Engineer: The target is a phage tail terminator family protein from Roseburia inulinivorans.

Target sequence: MIQKVIDGIIVAIRTEYDSAHFKVYTELVEQGLRNPCFSVMCLNPSVEVTGKVRSRRYYPFVIDYFPKSDDEPVDECNTVYETLIECLGDIIVEDKIIHGSNVSGNVVDGVLHFQITYDLFLLKKEELESMMQFEESTKVM

Starting minibinder: NRPPSPNTERRSLVVRKRQPDGSIVRVRLTLERPRGQKFTPEMRAQLEAGFARIVAMLEAEGLASAEDIAYLERLFKQFLAALDLSN

In silico complex, binder last:
């Protein structure tokens, strides 16, 4: 599951930052990072069991951004922070929308440290009677 | 909802919003293709046209604010990006 959430984070970053210019690292590298880049790390995940058939999993992440600019790294980091709030707020994991919470960010020594927790709520069913649906299907045979 | 056949795969974007009156609006966009089929510009264009039709209907019914549409657009971009990366 952690790797699936990482994949969703990377997809969301790629809507704003192309792979030719911005590398994304998910593991420590001995040779160091190539700026500009992102580093994605999962902190200590937790499980909350609510009721008999429900569980809730919390996946806290740190996304570090290492800017390219030598002259104005804080301005660059602040721009990235606002972009990450928008694109990482909710992400798609295994065709499901996962909500991000506990969002924070700070710039320390020219590096943005962005924190967000994803909440994987294993669902309740119902609420059918008051639902309006809008559907489109694309089929390739 | 019928299950996909063994030779096809299905990918869907499903977005729900609770309205102030307590009712639920649900949007569903689905791509169904032969298993192993690459994501093509033709598939992309069809998904974009379908998304545009859904947005137009939501606006005509007064069911989505500009903020709601922006949210849908962000998730649709992620859906398309996931399909691009699967190539």

Analyst: None of these binders has been made or tested, so every structure and binding effect is a prediction.

Engineer: True or false: compared with the starting design, our template, R18Y+R26Y changes predicted binding very little.

Analyst: True, so the template stays. Position 18, on the binder's first strand, makes no steady target contact as either residue. On the second strand, Y26 loses arginine's hydrogen bond to target Q133 but adds packing against E135. Its backbone still pairs with target M132 and F134, which may explain the tolerance.

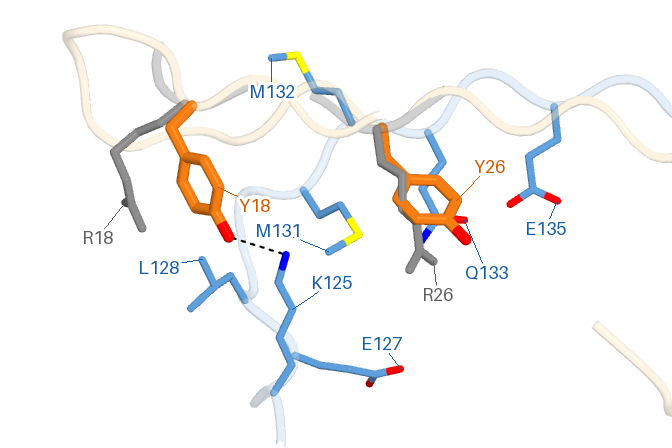
R18Y+R26Y near target M131, Q133 and E135, with old side chains gray, new ones orange and target residues blue. Here and below, any dashes link polar atoms that lie close in one sampled model; some don't hold up in repeat predictions, and the text doesn't count them.

Engineer: Would R2Y+R16I+P34F+K77T be expected to mature affinity?

Analyst: No, predicted affinity erodes sharply, and no reliable pose emerges. In the template, loop residue R2 lies near target K139, first-strand R16 grazes M131, second-strand P34 rests on V140 and M141, and K77, in the second helix, meets T15. A bulky ring replacing proline could disturb the strand's end, but no single mutation can be blamed.

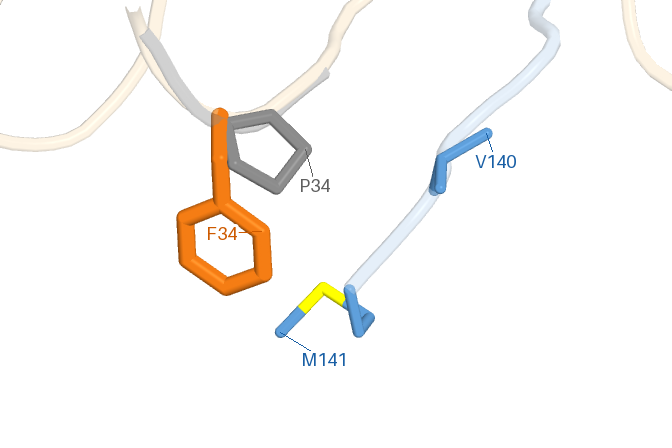
P34F beside target V140 and M141, with the variant laid onto the earlier pose.

Engineer: Claim: S12Q+M57R and the template are predicted to bind about equally. True or false?

Analyst: False; the variant is predicted to bind better and becomes the template. On the first strand, S12 only brushes target D95, whereas Q12 makes a backbone hydrogen bond with it. In the first helix, R57 packs against target F134 as methionine did, plausibly through its long hydrocarbon stem, and binder E61 joins in. Either mutation could be responsible.

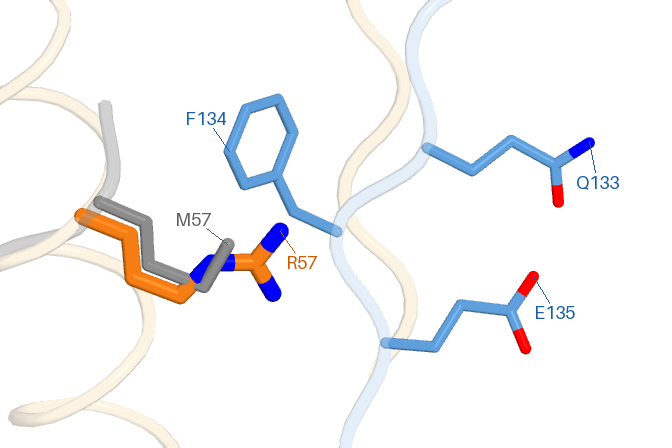
M57R beside target Q133, F134 and E135.

Engineer: Is L75H predicted to be better, worse or the same for binding?

Analyst: Far worse. L75, in the second helix, lies against target D90 and I97. Histidine adds contact with I92 and a hydrogen bond to the D90 backbone, but binder Q78 loses its own bond to that backbone. A polar ring probably suits these isoleucines poorly and disturbs Q78, and a new salt bridge from binder K77 to target E16 does not compensate.

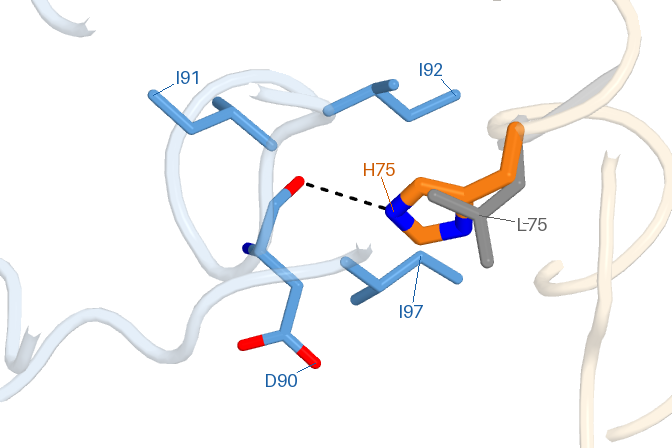
L75H among target D90, I91, I92 and I97.

Engineer: Relative to the template, is Q46K+Q78E modelled as tighter or looser?

Analyst: Much looser, with no trustworthy pose. Q46, in the first helix, packs against target T138. Q78 nestles against target A12, T15 and I92 and hydrogen-bonds to the backbone of C87, D90 and I92. Glutamate cannot donate those amide bonds and would bring charge into a snug site, so I suspect Q78E, though it is not isolated.

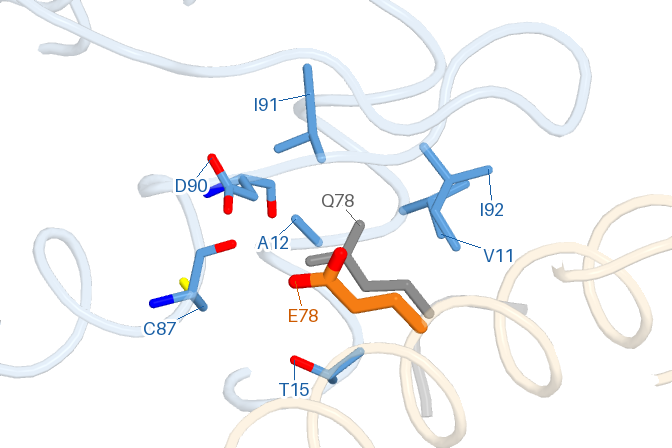
Q78E among target A12, T15, C87, D90 and I92.

Engineer: With I24M, would you expect a stronger or weaker binder?

Analyst: Neither; predicted binding is comparable, so I24 stays. Both residues, on the second strand, pair through the backbone with target S130 and M132 and pack against M131. Either hydrophobic side chain seems adequate.

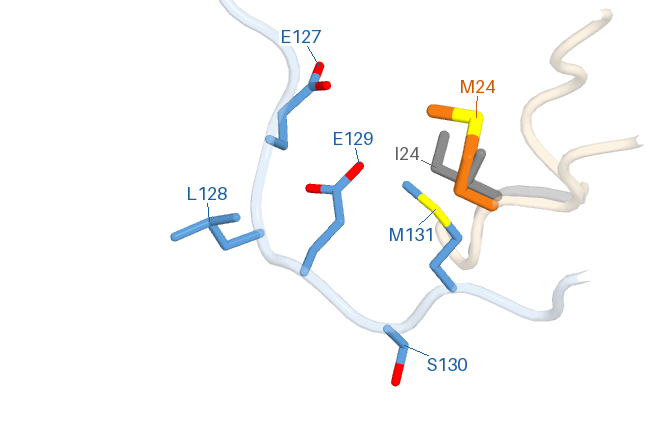
I24M near target L128, S130 and M131.

Engineer: True or false: I54L changes predicted binding very little.

Analyst: False; predicted binding improves, and L54 enters the template. This first-helix position packs against target F134, E135 and E136 before and after, so the contacts do not explain the gain. Leucine generally suits helices better than isoleucine, and its shape may fit more comfortably.

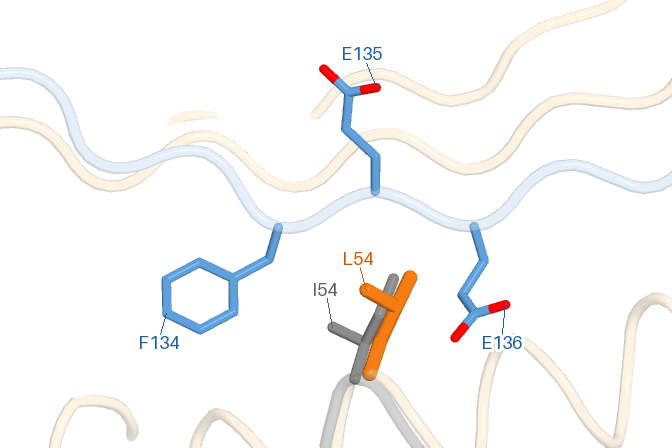
I54L against target F134, E135 and E136.

Engineer: Would the predictions count E61Y as affinity-maturing?

Analyst: No, predicted affinity erodes. E61, in the first helix, packs against target F134. Tyrosine keeps that and reaches M132, while binder K77 gains a salt bridge to target E16. The contacts offer no clear cause, although a rigid ring might crowd the binder residues around F134.

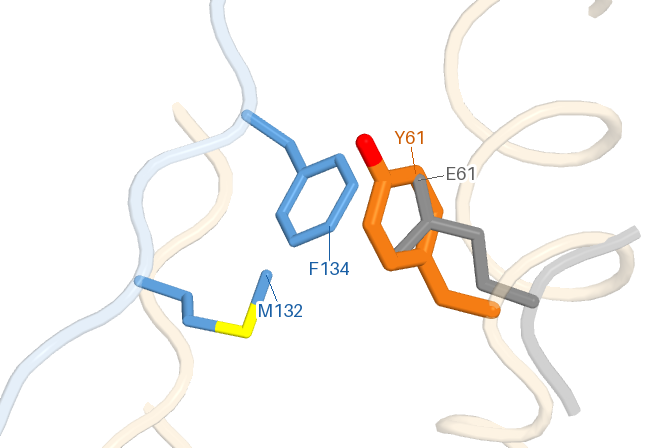
E61Y beside target M132 and F134.

Engineer: Claim: Q12S+S23R+R26E+L54I and the template have about equal predicted affinity. True or false?

Analyst: True, so the template stands. The reversions give up Q12's backbone bond to target D95 and L54's packing against E135. On the second strand, R23 reaches target M132, where serine only skimmed S130. E26 retains arginine's contacts, including the hydrogen bond to target Q133, but binder R28 loses its salt bridge to E135. Gains and losses may cancel.

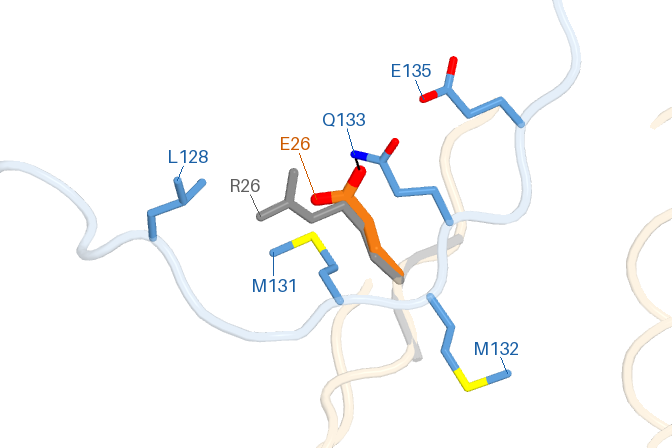
R26E near target M131, M132, Q133 and E135.

Engineer: Does V27A come out better, worse or the same in predicted binding?

Analyst: The same, and valine stays. This second-strand position hardly reaches target F134 as either residue, so trimming it presumably removes little from the interface.

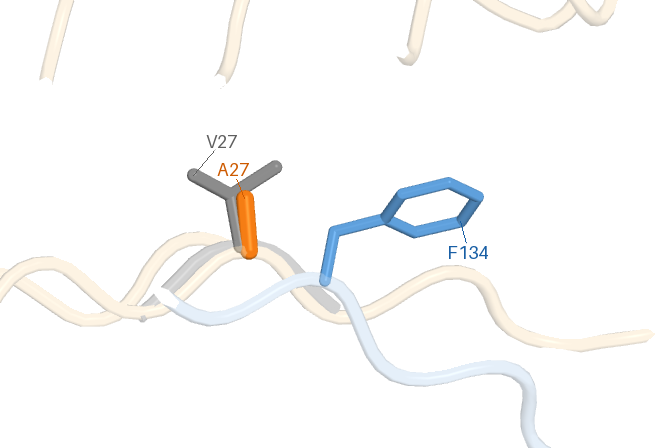
V27A near target F134.

Engineer: Is V27A+R33P a tighter or looser binder in the predictions?

Analyst: Looser. A27 remains marginal to target F134 and was neutral alone, which points to R33P on the same strand. Proline packs against target V140, which arginine only grazed, but neighbouring binder E32 loses its backbone bond to V140 and its packing against K139. Q12's bond to target D95 also goes. Proline's constrained backbone probably disrupts the strand pairing.

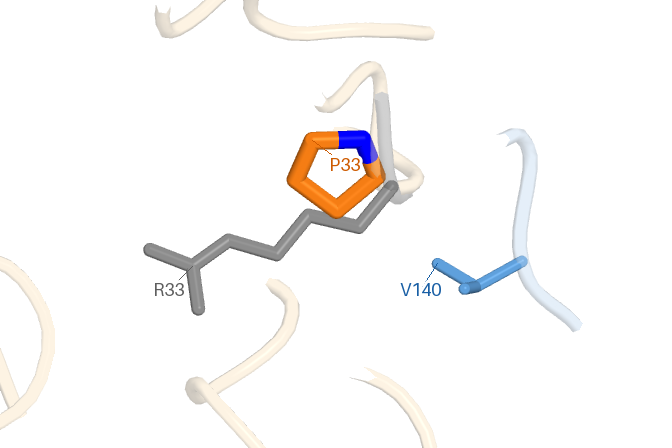
R33P beside target V140.

Engineer: If T30S were made, would the predicted binder be stronger or weaker?

Analyst: Neither, so threonine stays. Both residues hold the second strand to target E136 and T138 through the backbone. Serine trades threonine's packing against target S137 for a hydrogen bond to it, apparently an even exchange.

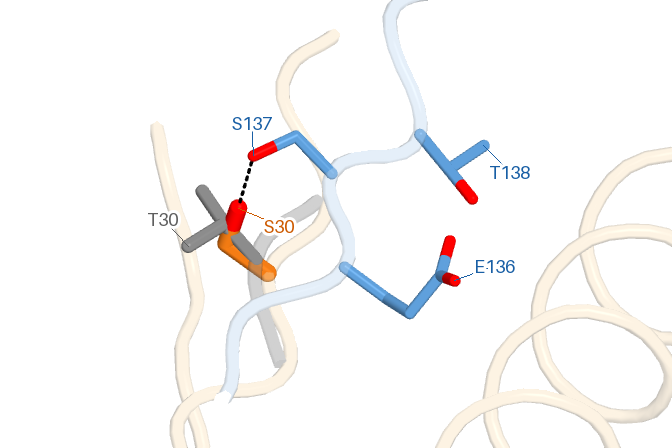
T30S opposite target E136, S137 and T138.

Engineer: True or false: R26E+K77E+A81L+L85M leaves predicted binding almost unchanged.

Analyst: False; predicted binding improves, and all four enter the template. In the second helix, A81 scarcely reaches target V11 and T15, while leucine packs against both and R14. E77 and M85 preserve contact with target T15 and V11, respectively. E26 keeps the hydrogen bond to target Q133 and adds packing there, although it sits near the like-charged E135, whose salt bridge to binder R28 disappears. Filling the space at 81 is a plausible but unisolated cause.

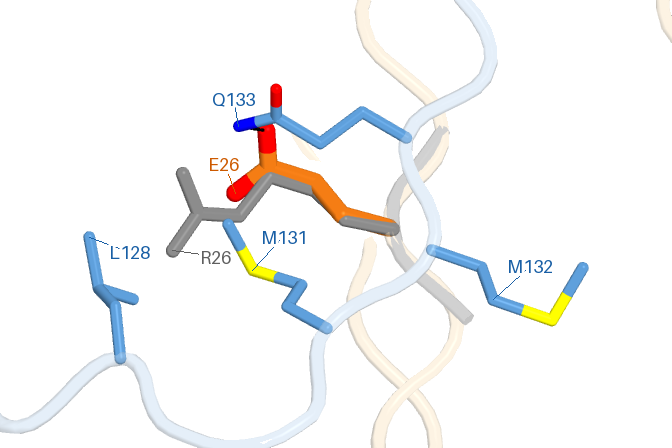
R26E near target L128, M131, M132 and Q133.

Engineer: Would E26N+T30S be an affinity-maturing change, as modelled?

Analyst: No, modelled affinity erodes. N26 keeps the backbone pairing, packing and hydrogen bond to target Q133 while removing the like charge near E135. S30 keeps its backbone bonds but loses packing against target S137, and binder L75 loses contact with target D90. T30S was neutral on the previous template, which tentatively implicates E26N.

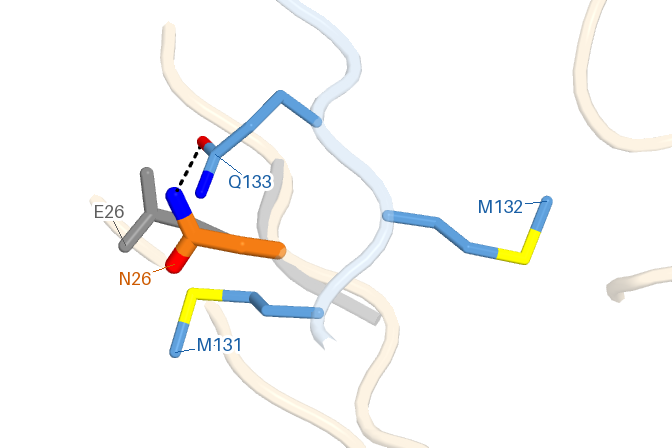
E26N beside target M131, M132 and Q133.

Engineer: Claim: T30S alone and the current template should bind about equally in the predictions. True or false?

Analyst: True, and the template is unchanged. Here serine keeps both the backbone bonds and the packing against target S137. That strengthens the case against E26N. Its contacts do not explain the loss, though asparagine's generally poor fit in strands might.

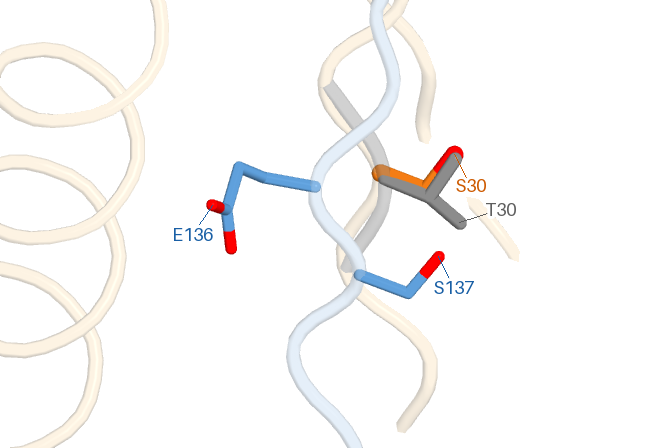
T30S beside target E136 and S137.

Engineer: Can you tell me whether L54Y+Y71W is predicted to be better, worse or the same?

Analyst: Worse. L54 packs against target F134, E135 and E136, but tyrosine only brushes E136. In the second helix, W71 keeps tyrosine's hydrogen bond to target D90 and loses the packing. Binder I24 and E26 also lose bonds to target S130 and Q133. The larger rings may shift the fit, and I cannot separate their effects.

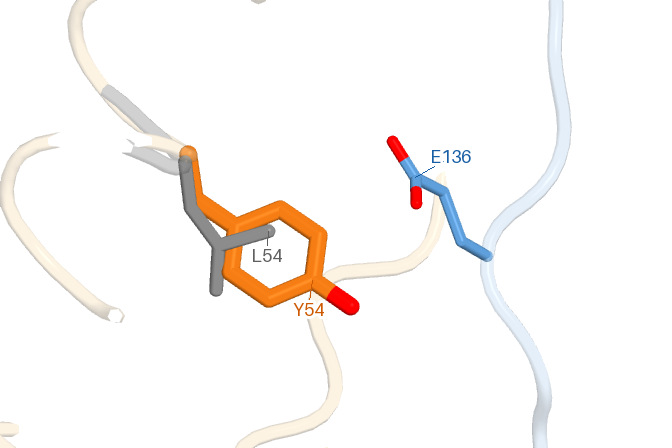
L54Y near target E136, with the old binder laid onto the new pose.

Engineer: Relative to the template, should S23I+E26V+E32Y+R33E bind more tightly or more loosely?

Analyst: Far more loosely, by prediction. All four lie on the second strand. I23 meets target M132 in place of S130, V26 cannot hydrogen-bond to Q133 with its side chain, Y32 adds packing against S137, and E33 stays marginal to V140. Binder Q12 loses its bond to target D95, and I24 its packing against M131. Backbone pairing at 26 and 32 survives, so it seems insufficient by itself, but the culprit is unclear.

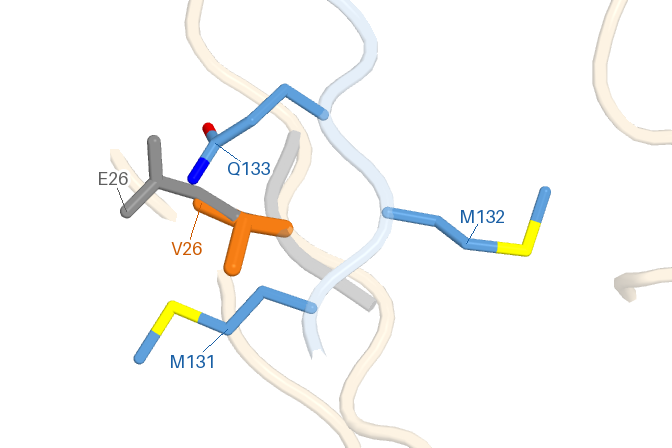
E26V beside target M131, M132 and Q133.

Engineer: Would you predict a stronger or weaker binder from S23L+V27I?

Analyst: Weaker. L23 extends serine's contact with target S130 to M131 and M132, while I27, like valine, hardly meets F134. The contacts leave the loss unexplained, but added hydrophobic contact evidently guarantees nothing.

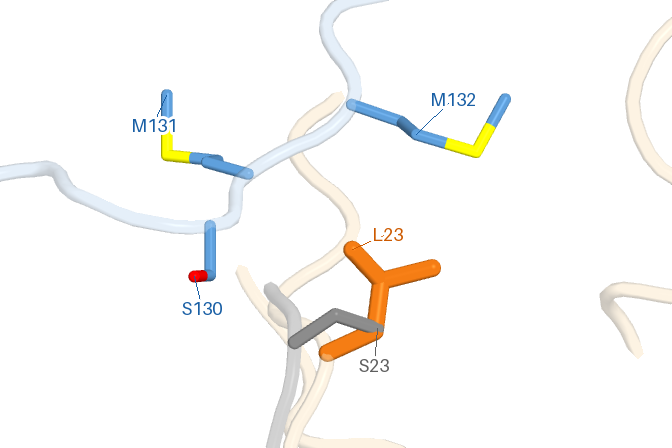
S23L near target S130, M131 and M132.

Engineer: True or false: E77K+L81V changes predicted binding very little.

Analyst: False; predicted binding improves, and both are kept. In the second helix, K77 packs against target T15 as glutamate did, and V81 retains leucine's contacts with V11, R14 and T15. Lysine may suit the nearby acidic target E16, though no salt bridge appears, or valine may fit more neatly. The contacts cannot decide.

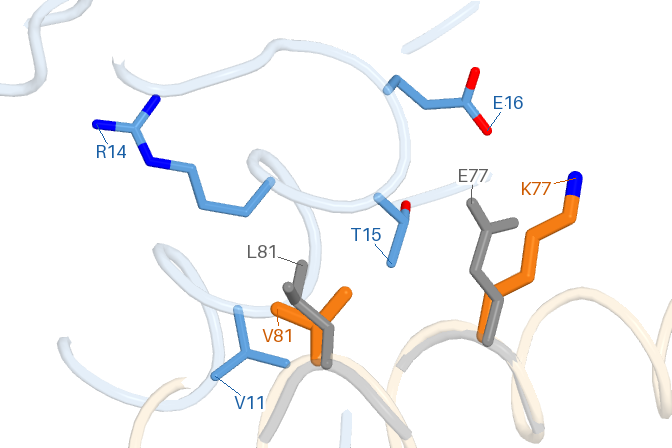
E77K+L81V beside target V11, R14, T15 and E16.

Engineer: Which design is best overall?

Analyst: That last variant, which has a confidently modelled interface and is predicted to bind far better than the start. With K77 restored, its net mutations are S12Q+R26E+I54L+M57R+A81V+L85M.

Final sequence: NRPPSPNTERRQLVVRKRQPDGSIVEVRLTLERPRGQKFTPEMRAQLEAGFARLVARLEAEGLASAEDIAYLERLFKQFLVALDMSN

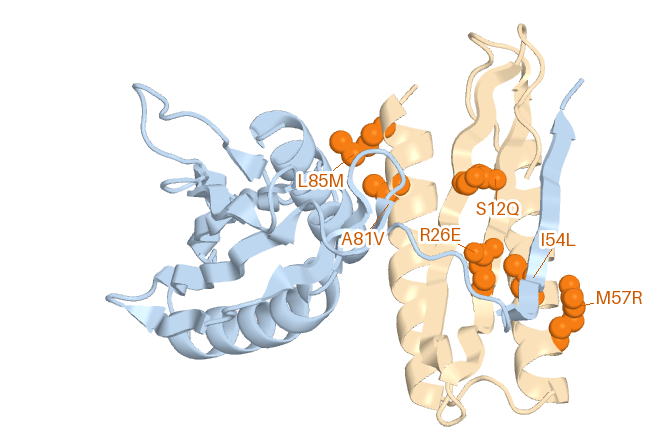
The final complex, with the target pale blue, the binder pale orange and side chains that differ from the start as orange spheres.

Engineer: What does this target want from a binder?

Analyst: The predictions favor a strand that pairs with target S130 through V140, using the backbones of binder positions 24, 26, 28, 30 and 32. Isoleucine or methionine serves at 24, and threonine or serine at 30. The best design has glutamate at 26, hydrogen-bonding to target Q133, while asparagine appears less suitable.

They also favor covering target F134 with binder V25, L54, R57, L58, E61 and L63, with leucine preferred at 54. Binder R53 forms a salt bridge with target E136, while R11 and Q12 engage target D95.

On the second helix, they favor Y71 against target D90, hydrophobic L75 against I97, and the neutral amide of Q78 bonding to the target backbone. Binder K77 meets target T15, and modest hydrophobic residues at 81, 82 and 85 cover V11.

They disfavor histidine at 75, tyrosine at 61 and probably proline at 33. Charge at 78, larger rings at 54 and 71, and bulky hydrophobic residues at 23 are also suspect, though seen only in combinations. Preserving the strand pairing and a close fit appears to matter more than adding contacts.